# Side Chains at a Minibinder Interface

The target is a plasmid stabilization system family protein from Pseudomonas.

Target sequence: MPQIELSEKADSDLEAIHEHYAGLMGHQRADEVVSTILESIEQLATFTGMGRPSQAPDVRELVLTRYPFLVSYVVRSQVVFIVRVLHERNERLNTPKIPDQFS

Starting binder sequence: SRRRRRRAERLAILAAIRVKGYLRRARARGGQADPQEEQEAAEAIGELYAGGSREDRRAIRRELRRLARQFREEPVVQALIEMARRLMRQA

Predicted starting complex, target first:
Amino acid sequence: MPQIELSEKADSDLEAIHEHYAGLMGHQRADEVVSTILESIEQLATFTGMGRPSQAPDVRELVLTRYPFLVSYVVRSQVVFIVRVLHERNERLNTPKIPDQFS
Amino acid sequence: SRRRRRRAERLAILAAIRVKGYLRRARARGGQADPQEEQEAAEAIGELYAGGSREDRRAIRRELRRLARQFREEPVVQALIEMARRLMRQA
């Protein structure tokens, strides 16, 4: 079963998401948001193909339903490498994200 | 079990986020500690620990050791981790 690894950028994305929600709703809620994202990411170790293909070769995207986040990742033989975790709203505010249904 | 190991890893990541966030904000403040933010971050880590299983608690302890080594030249991180450890001993 492949391991999950977070890129440095994905780590920073999670930190930014946490800081954003902590400012809006307090630390407990921010912990819950990040925990939910991490739980969804963990499912990729079992179901590496559950995300959709992206425009970049070998990069897949998992669109989360509870919170509007997009997880981009690549699958290697023993690793699911998480490239980015982006909040769709933040893309409209110059945070890196694919402009989708909110553009 | 696999589910318990994965939860323990999540809690360790959350603890790391709290430590790194505090360090980043302290650096933006010229390296100065903020006692209120320090207490708040330490309490949050303590709450993750207190509500955790034995495996969760072990993962949090291990992550705090890693962070203390990684940031051994950052006094604000050392102070935060020491406060968190004190709260964890009360659990």

All structures, and all verdicts on whether a mutation strengthens, weakens or preserves binding, are computed rather than measured.

## Binder helix 1 opposite target E15 and H18

Problem: In binder helix 1, R18 lies against target H18 and H27 and forms a salt bridge with D31, K20 touches target E15, and R25 grazes target E19. Would R18I, K20Y and R25N together compromise the binder's hold?

Solution: Yes, the predicted hold is far weaker, and no reliable bound arrangement emerges. Removing three positive charges near acidic residues may be responsible, but the mutations' effects cannot be separated.

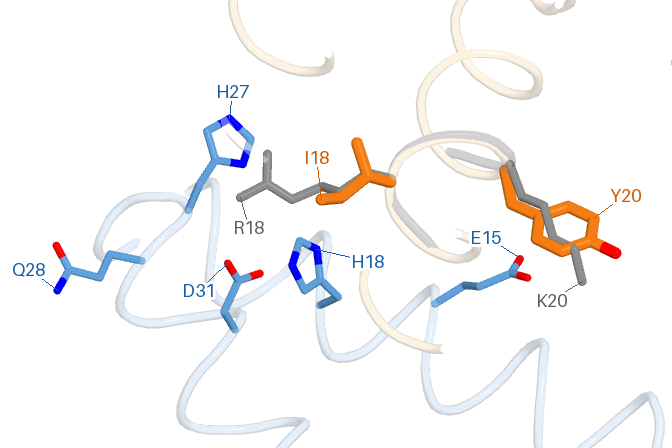
R18I and K20Y are overlaid on the parent's pose near target E15, H18, H27 and D31, with old side chains gray, new ones orange and target residues blue. Throughout, dashed lines are the polar contacts of just the one model drawn; the description keeps to bonds found in a majority of the models.

Problem: Does a variant with only K20Y, replacing the lysine beside target E15, retain less affinity than the parent sequence?

Solution: Yes, it is predicted to retain far less, and the binder cannot be placed with confidence. A bulky, neutral ring probably makes a poor partner for this glutamate.

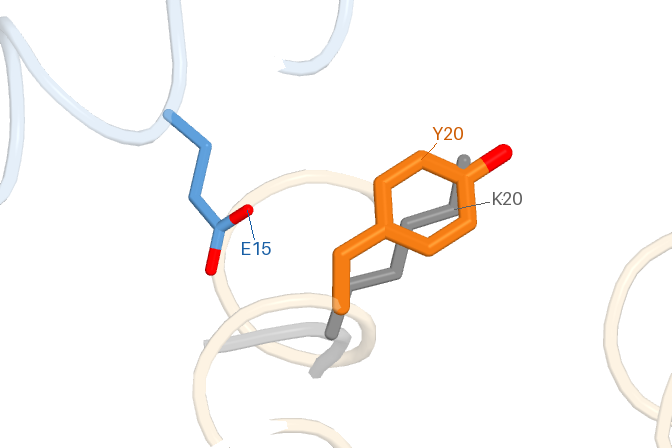
K20Y is shown beside target E15.

Problem: Binder I17 touches target L14 and H18, binder R18 pairs with target D31, and E40 in binder helix 2 brushes target H27. Do I17L, R18L and E40Q undermine what the parent sequence does well?

Solution: Yes, modelled binding falls sharply, leaving no trustworthy pose. Leucine cannot keep a polar link to target D31, though the other mutations may also contribute.

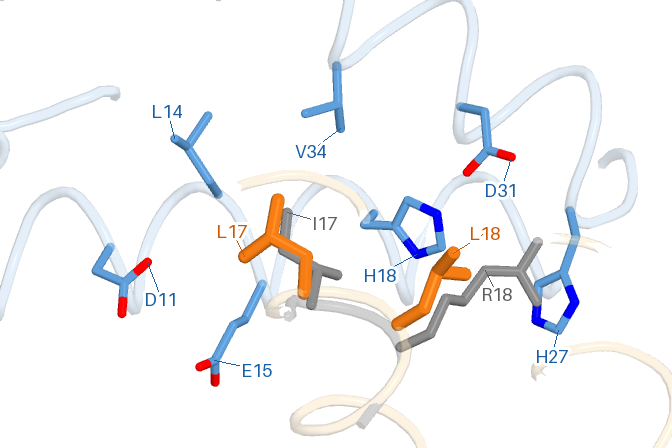
I17L and R18L appear among target L14, H18, H27 and D31.

Problem: K20R keeps a positive charge next to target E15. Does this variant lose or gain affinity relative to the parent sequence?

Solution: It loses predicted affinity. R20 still touches target E15, while binder R10 no longer rests against target E42. Charge alone seems insufficient at position 20, where size or shape may also count.

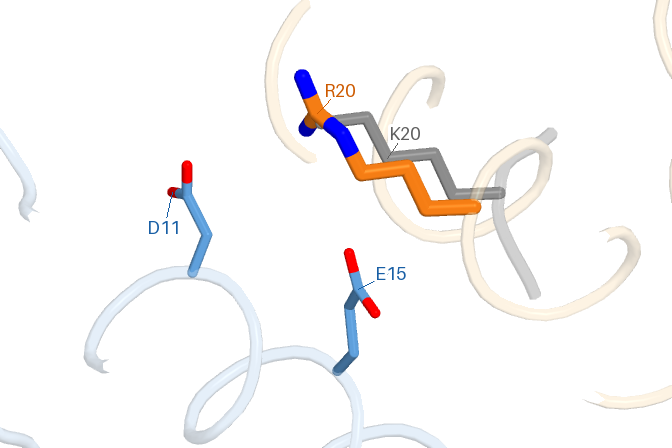
K20R is shown with target D11 and E15.

Problem: Binder L14 sits against target D31 and V34, while binder K20 and R25 lie by target E15 and E19, respectively. If a variant with L14M, K20M and R25M were built, would it beat the parent sequence?

Solution: Probably not; it is expected to fall far short, with no dependable pose. Lost charge or a poorer fit at binder position 14 could be the cause. The starting sequence remains the parent.

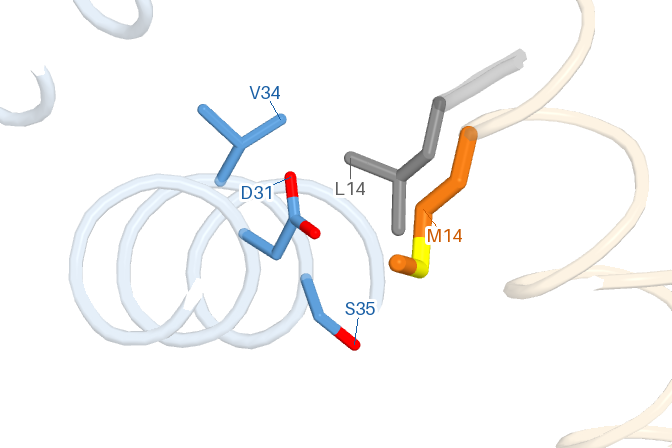
L14M appears near target D31, V34 and S35.

## Along helix 1, from target L38 to E19

Problem: Binder I13 rests on target L38. Would I13Y be likely to loosen the binder's hold?

Solution: Unlikely; the hold is predicted to tighten. Y13 keeps the contact with target L38, reaches target L6 and L14, and hydrogen-bonds to target D11. Tyrosine plausibly suits this site because its ring covers the leucines while its hydroxyl meets the aspartate. I13Y is carried forward.

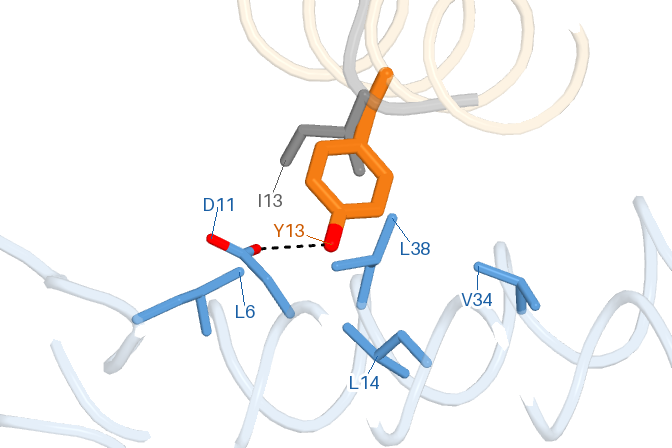
I13Y is shown among target L6, D11, L14 and L38.

Problem: In the new parent sequence, binder K20 forms a salt bridge with target E15. Does a K20Y variant retain less affinity in this setting?

Solution: Yes, its computed affinity is far lower, and its placement is uncertain. Y13 apparently cannot compensate for exchanging that salt bridge for a large neutral ring.

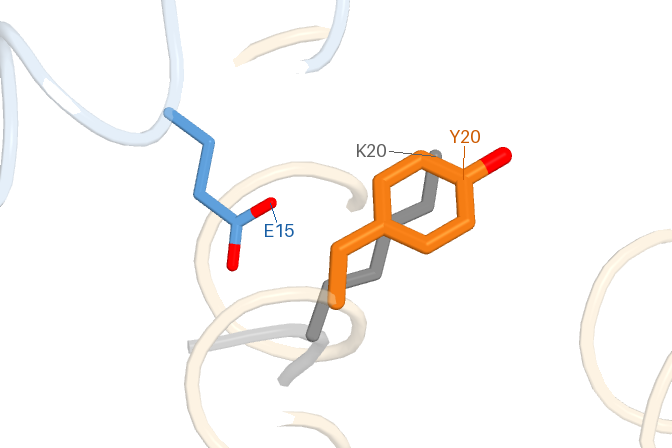
K20Y is drawn next to target E15.

Problem: Binder R6 touches target E42, binder K20 pairs with target E15, and M83 in binder helix 4 has no lasting target contact. Do R6Q, K20H and M83R undermine the parent sequence's binding?

Solution: No, they are predicted to build on it. Q6 still touches target E42, H20 contacts and hydrogen-bonds to target E15, and R83 finds no stable partner on the target. A compact hydrogen-bond donor may suit position 20, but no single mutation can take the credit. All three join the parent sequence.

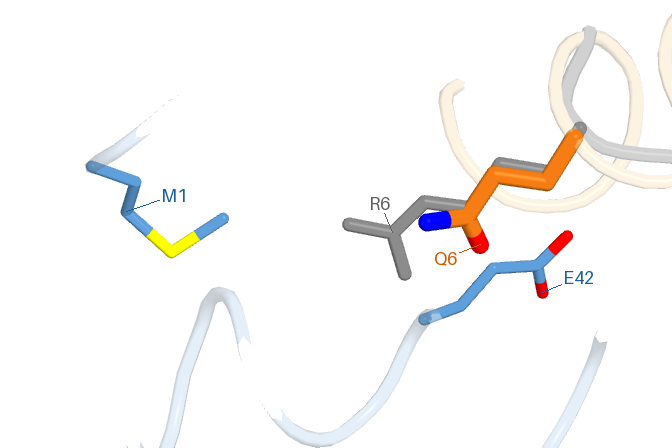
R6Q appears with target M1 and E42.

Problem: Binder R24 now forms salt bridges with target E15 and E19. Does R24N bring a loss or a gain in affinity?

Solution: A loss is predicted. N24 only skims target E15, and binder R18 loses its hydrogen bond to target H18. Short, neutral asparagine probably cannot engage both glutamates, and R24 stays.

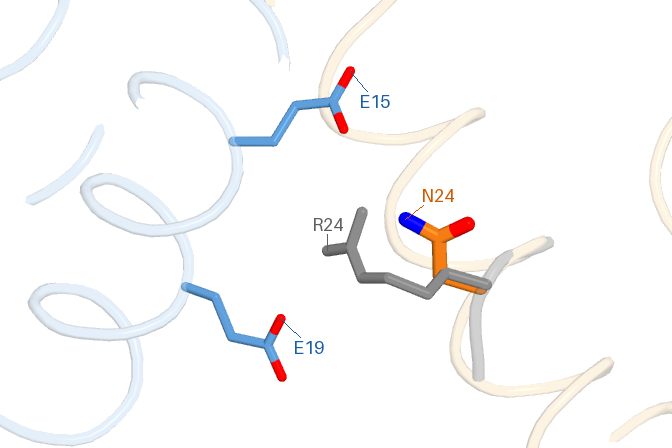
R24N is shown with target E15 and E19.

## Around target D31 and L38

Problem: Binder L14 nestles against target D31 and V34. Assuming the L14Y variant were made, would it outdo the parent sequence?

Solution: Probably not; its modelled binding is far poorer. Without a credible pose there are no contacts to explain this, though tyrosine may be too large for the space.

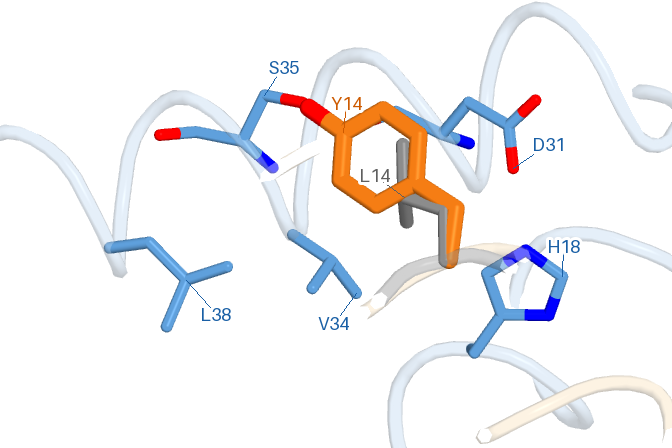
L14Y is overlaid on the parent's pose near target D31, V34, S35 and L38.

Problem: Binder R18 touches and hydrogen-bonds to target H18 and forms a salt bridge with target D31. Would R18Y compromise the hold?

Solution: Unlikely; a tighter hold is expected. Y18 hydrogen-bonds to target H18 and D31 and lies against both, as well as target H27. Binder Y13 also settles against target D11. The new ring seems to add close contact while its hydroxyl preserves polar links. R18Y is carried forward.

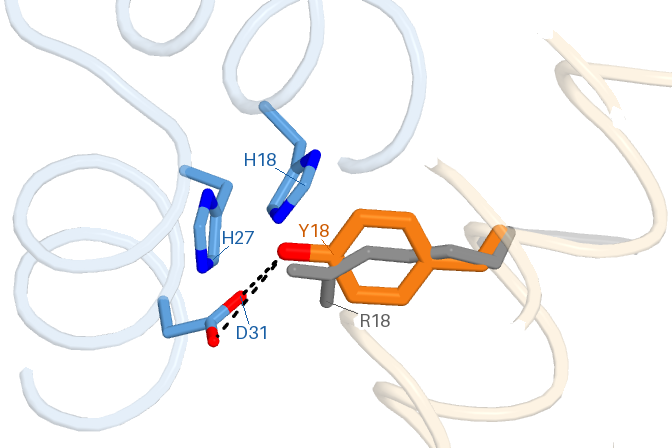
R18Y appears among target H18, H27 and D31.

Problem: Binder R10 lies along target L38, E39 and E42, forming salt bridges with both glutamates. Does the R10N variant keep less affinity than the parent sequence?

Solution: Yes, it is predicted to keep less. N10 touches only target L38, suggesting that arginine's reach and charge matter here.

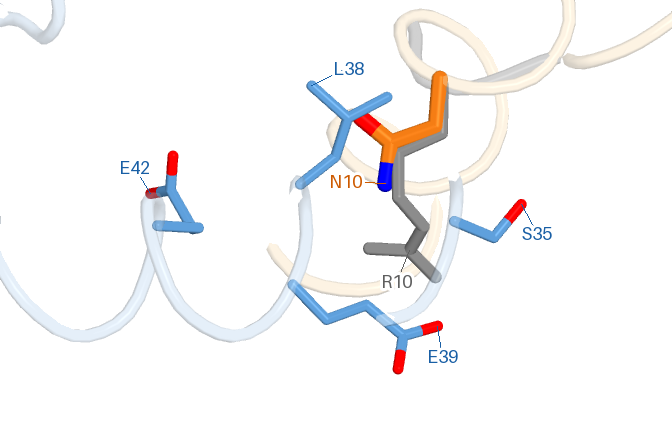
R10N is shown near target L38, E39 and E42.

Problem: Binder Y13 contacts target L6, L14 and L38 and hydrogen-bonds to target D11. Does Y13N undermine what the parent sequence achieves?

Solution: Yes, computed binding drops steeply. N13 scarcely reaches target L38. Binder I17 gains contact with target E15, but binder H20 loses its hydrogen bond to that residue, and binder R10 its salt bridge to target E39. A small polar side chain probably leaves the leucines uncovered and unsettles neighboring contacts.

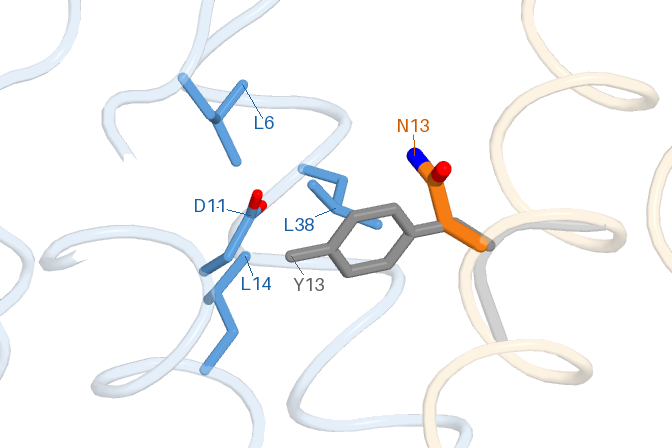
Y13N is drawn with target L6, D11, L14 and L38.

Problem: Binder R10 pairs with target E39 and E42, Y18 hydrogen-bonds to target H18 and D31, and H20 to target E15. Does a variant with R10H, Y18N and H20F lose or gain affinity?

Solution: It loses a great deal of predicted affinity and has no convincing bound pose. Disturbing three polar sites at once is a plausible cause, with each mutation's share unknown.

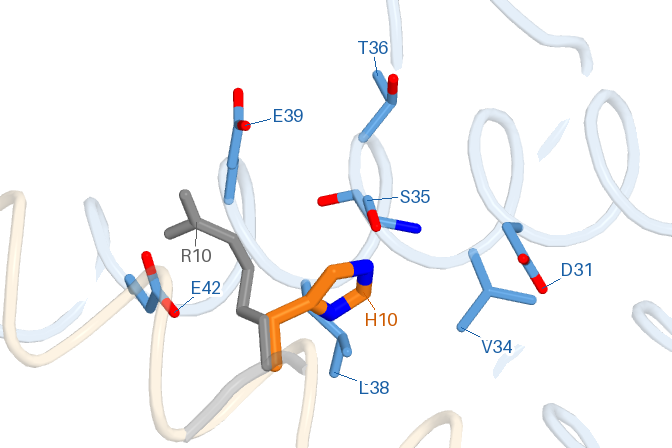
R10H is overlaid on the parent's pose near target L38, E39 and E42.

## Binder helix 2 and neighboring helix 1

Problem: L48 in binder helix 2 makes only glancing contact with target D31. If built, would the L48M variant beat the parent sequence?

Solution: Probably not; the two are predicted to be about even. M48 also just brushes target D31, so this peripheral position likely accepts either hydrophobic side chain. The parent sequence keeps L48.

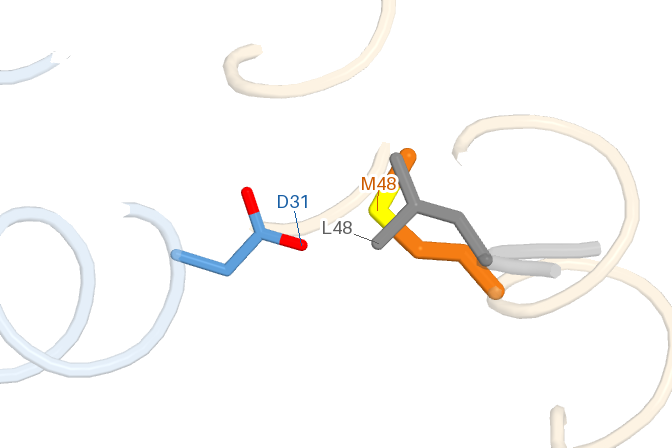
L48M is shown near target D31.

Problem: Binder Y13 covers target L6, D11, L14 and L38, binder Y18 meets target H18, H27 and D31, and E47 in binder helix 2 hydrogen-bonds to target H27. Would Y13F, Y18R and E47T compromise the hold?

Solution: Yes, the modelled hold is much weaker. F13 touches target L14, V34 and L38 but loses L6 and D11. R18 forms a salt bridge with target D31, touches target H18 and hydrogen-bonds to target H27, while T47 makes no persistent contact. Undoing R18Y probably contributes; the costs of Y13F and E47T are not isolated.

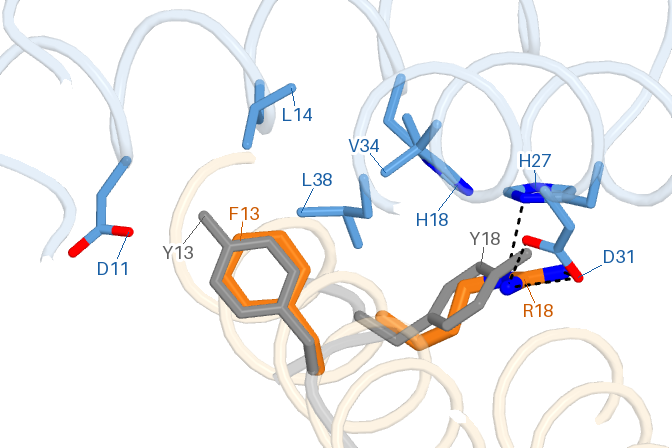
Y13F and Y18R appear with target D11, L14, H18, H27, D31 and L38.

Problem: In binder helix 1, R2 touches target M1, I17 rests on target H18, and R25 grazes target E19. Do R2N, I17V and R25M undermine the parent sequence's binding?

Solution: Yes, a large loss is predicted, with no reliable pose to explain it. Valine may cover target H18 less well, or the lost positive charges may matter.

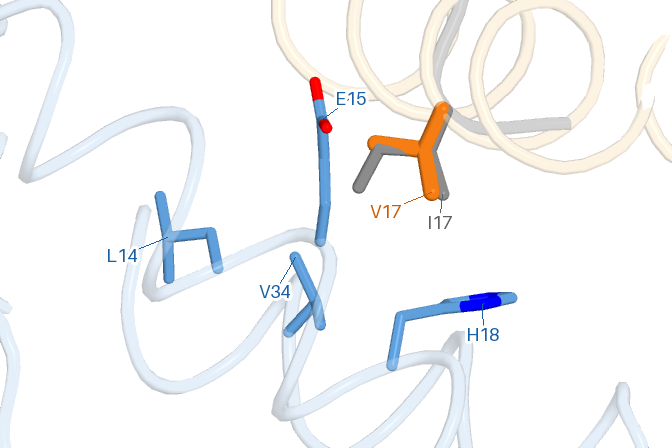
I17V is overlaid on the parent's pose near target L14, E15, H18 and V34.

## The whole interface

The best design carries R6Q, I13Y, R18Y, K20H and M83R. It is predicted to bind far better than the start, through a confidently modelled interface.

Final binder sequence: SRRRRQRAERLAYLAAIYVHGYLRRARARGGQADPQEEQEAAEAIGELYAGGSREDRRAIRRELRRLARQFREEPVVQALIERARRLMRQA

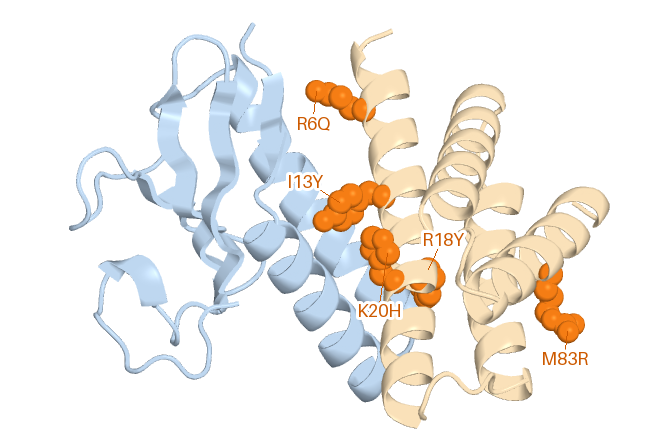
The final complex shows the target in pale blue and the binder in pale orange, with side chains that differ from the start as orange spheres.

The predictions favor an interface carried by binder helix 1, with tyrosines at positions 13 and 18. Each combines ring contact with hydrogen bonding: Y13 at target D11 and the nearby leucines, Y18 among target H18, H27 and D31. They also favor long, positive side chains at binder positions 10 and 24, each reaching a pair of target glutamates.

Facing target E15, binder position 20 appears to accept lysine or histidine, although histidine appears only alongside other mutations. Aliphatic L14 and I17 are the supported choices in the middle of binder helix 1, while A44 and E47 in helix 2 add contacts with target H27.

The predictions argue against asparagine at binder positions 10, 13 and 24, tyrosine at 14 and 20, and arginine at 20. A larger side chain seems to help where the target offers both room and matching chemistry.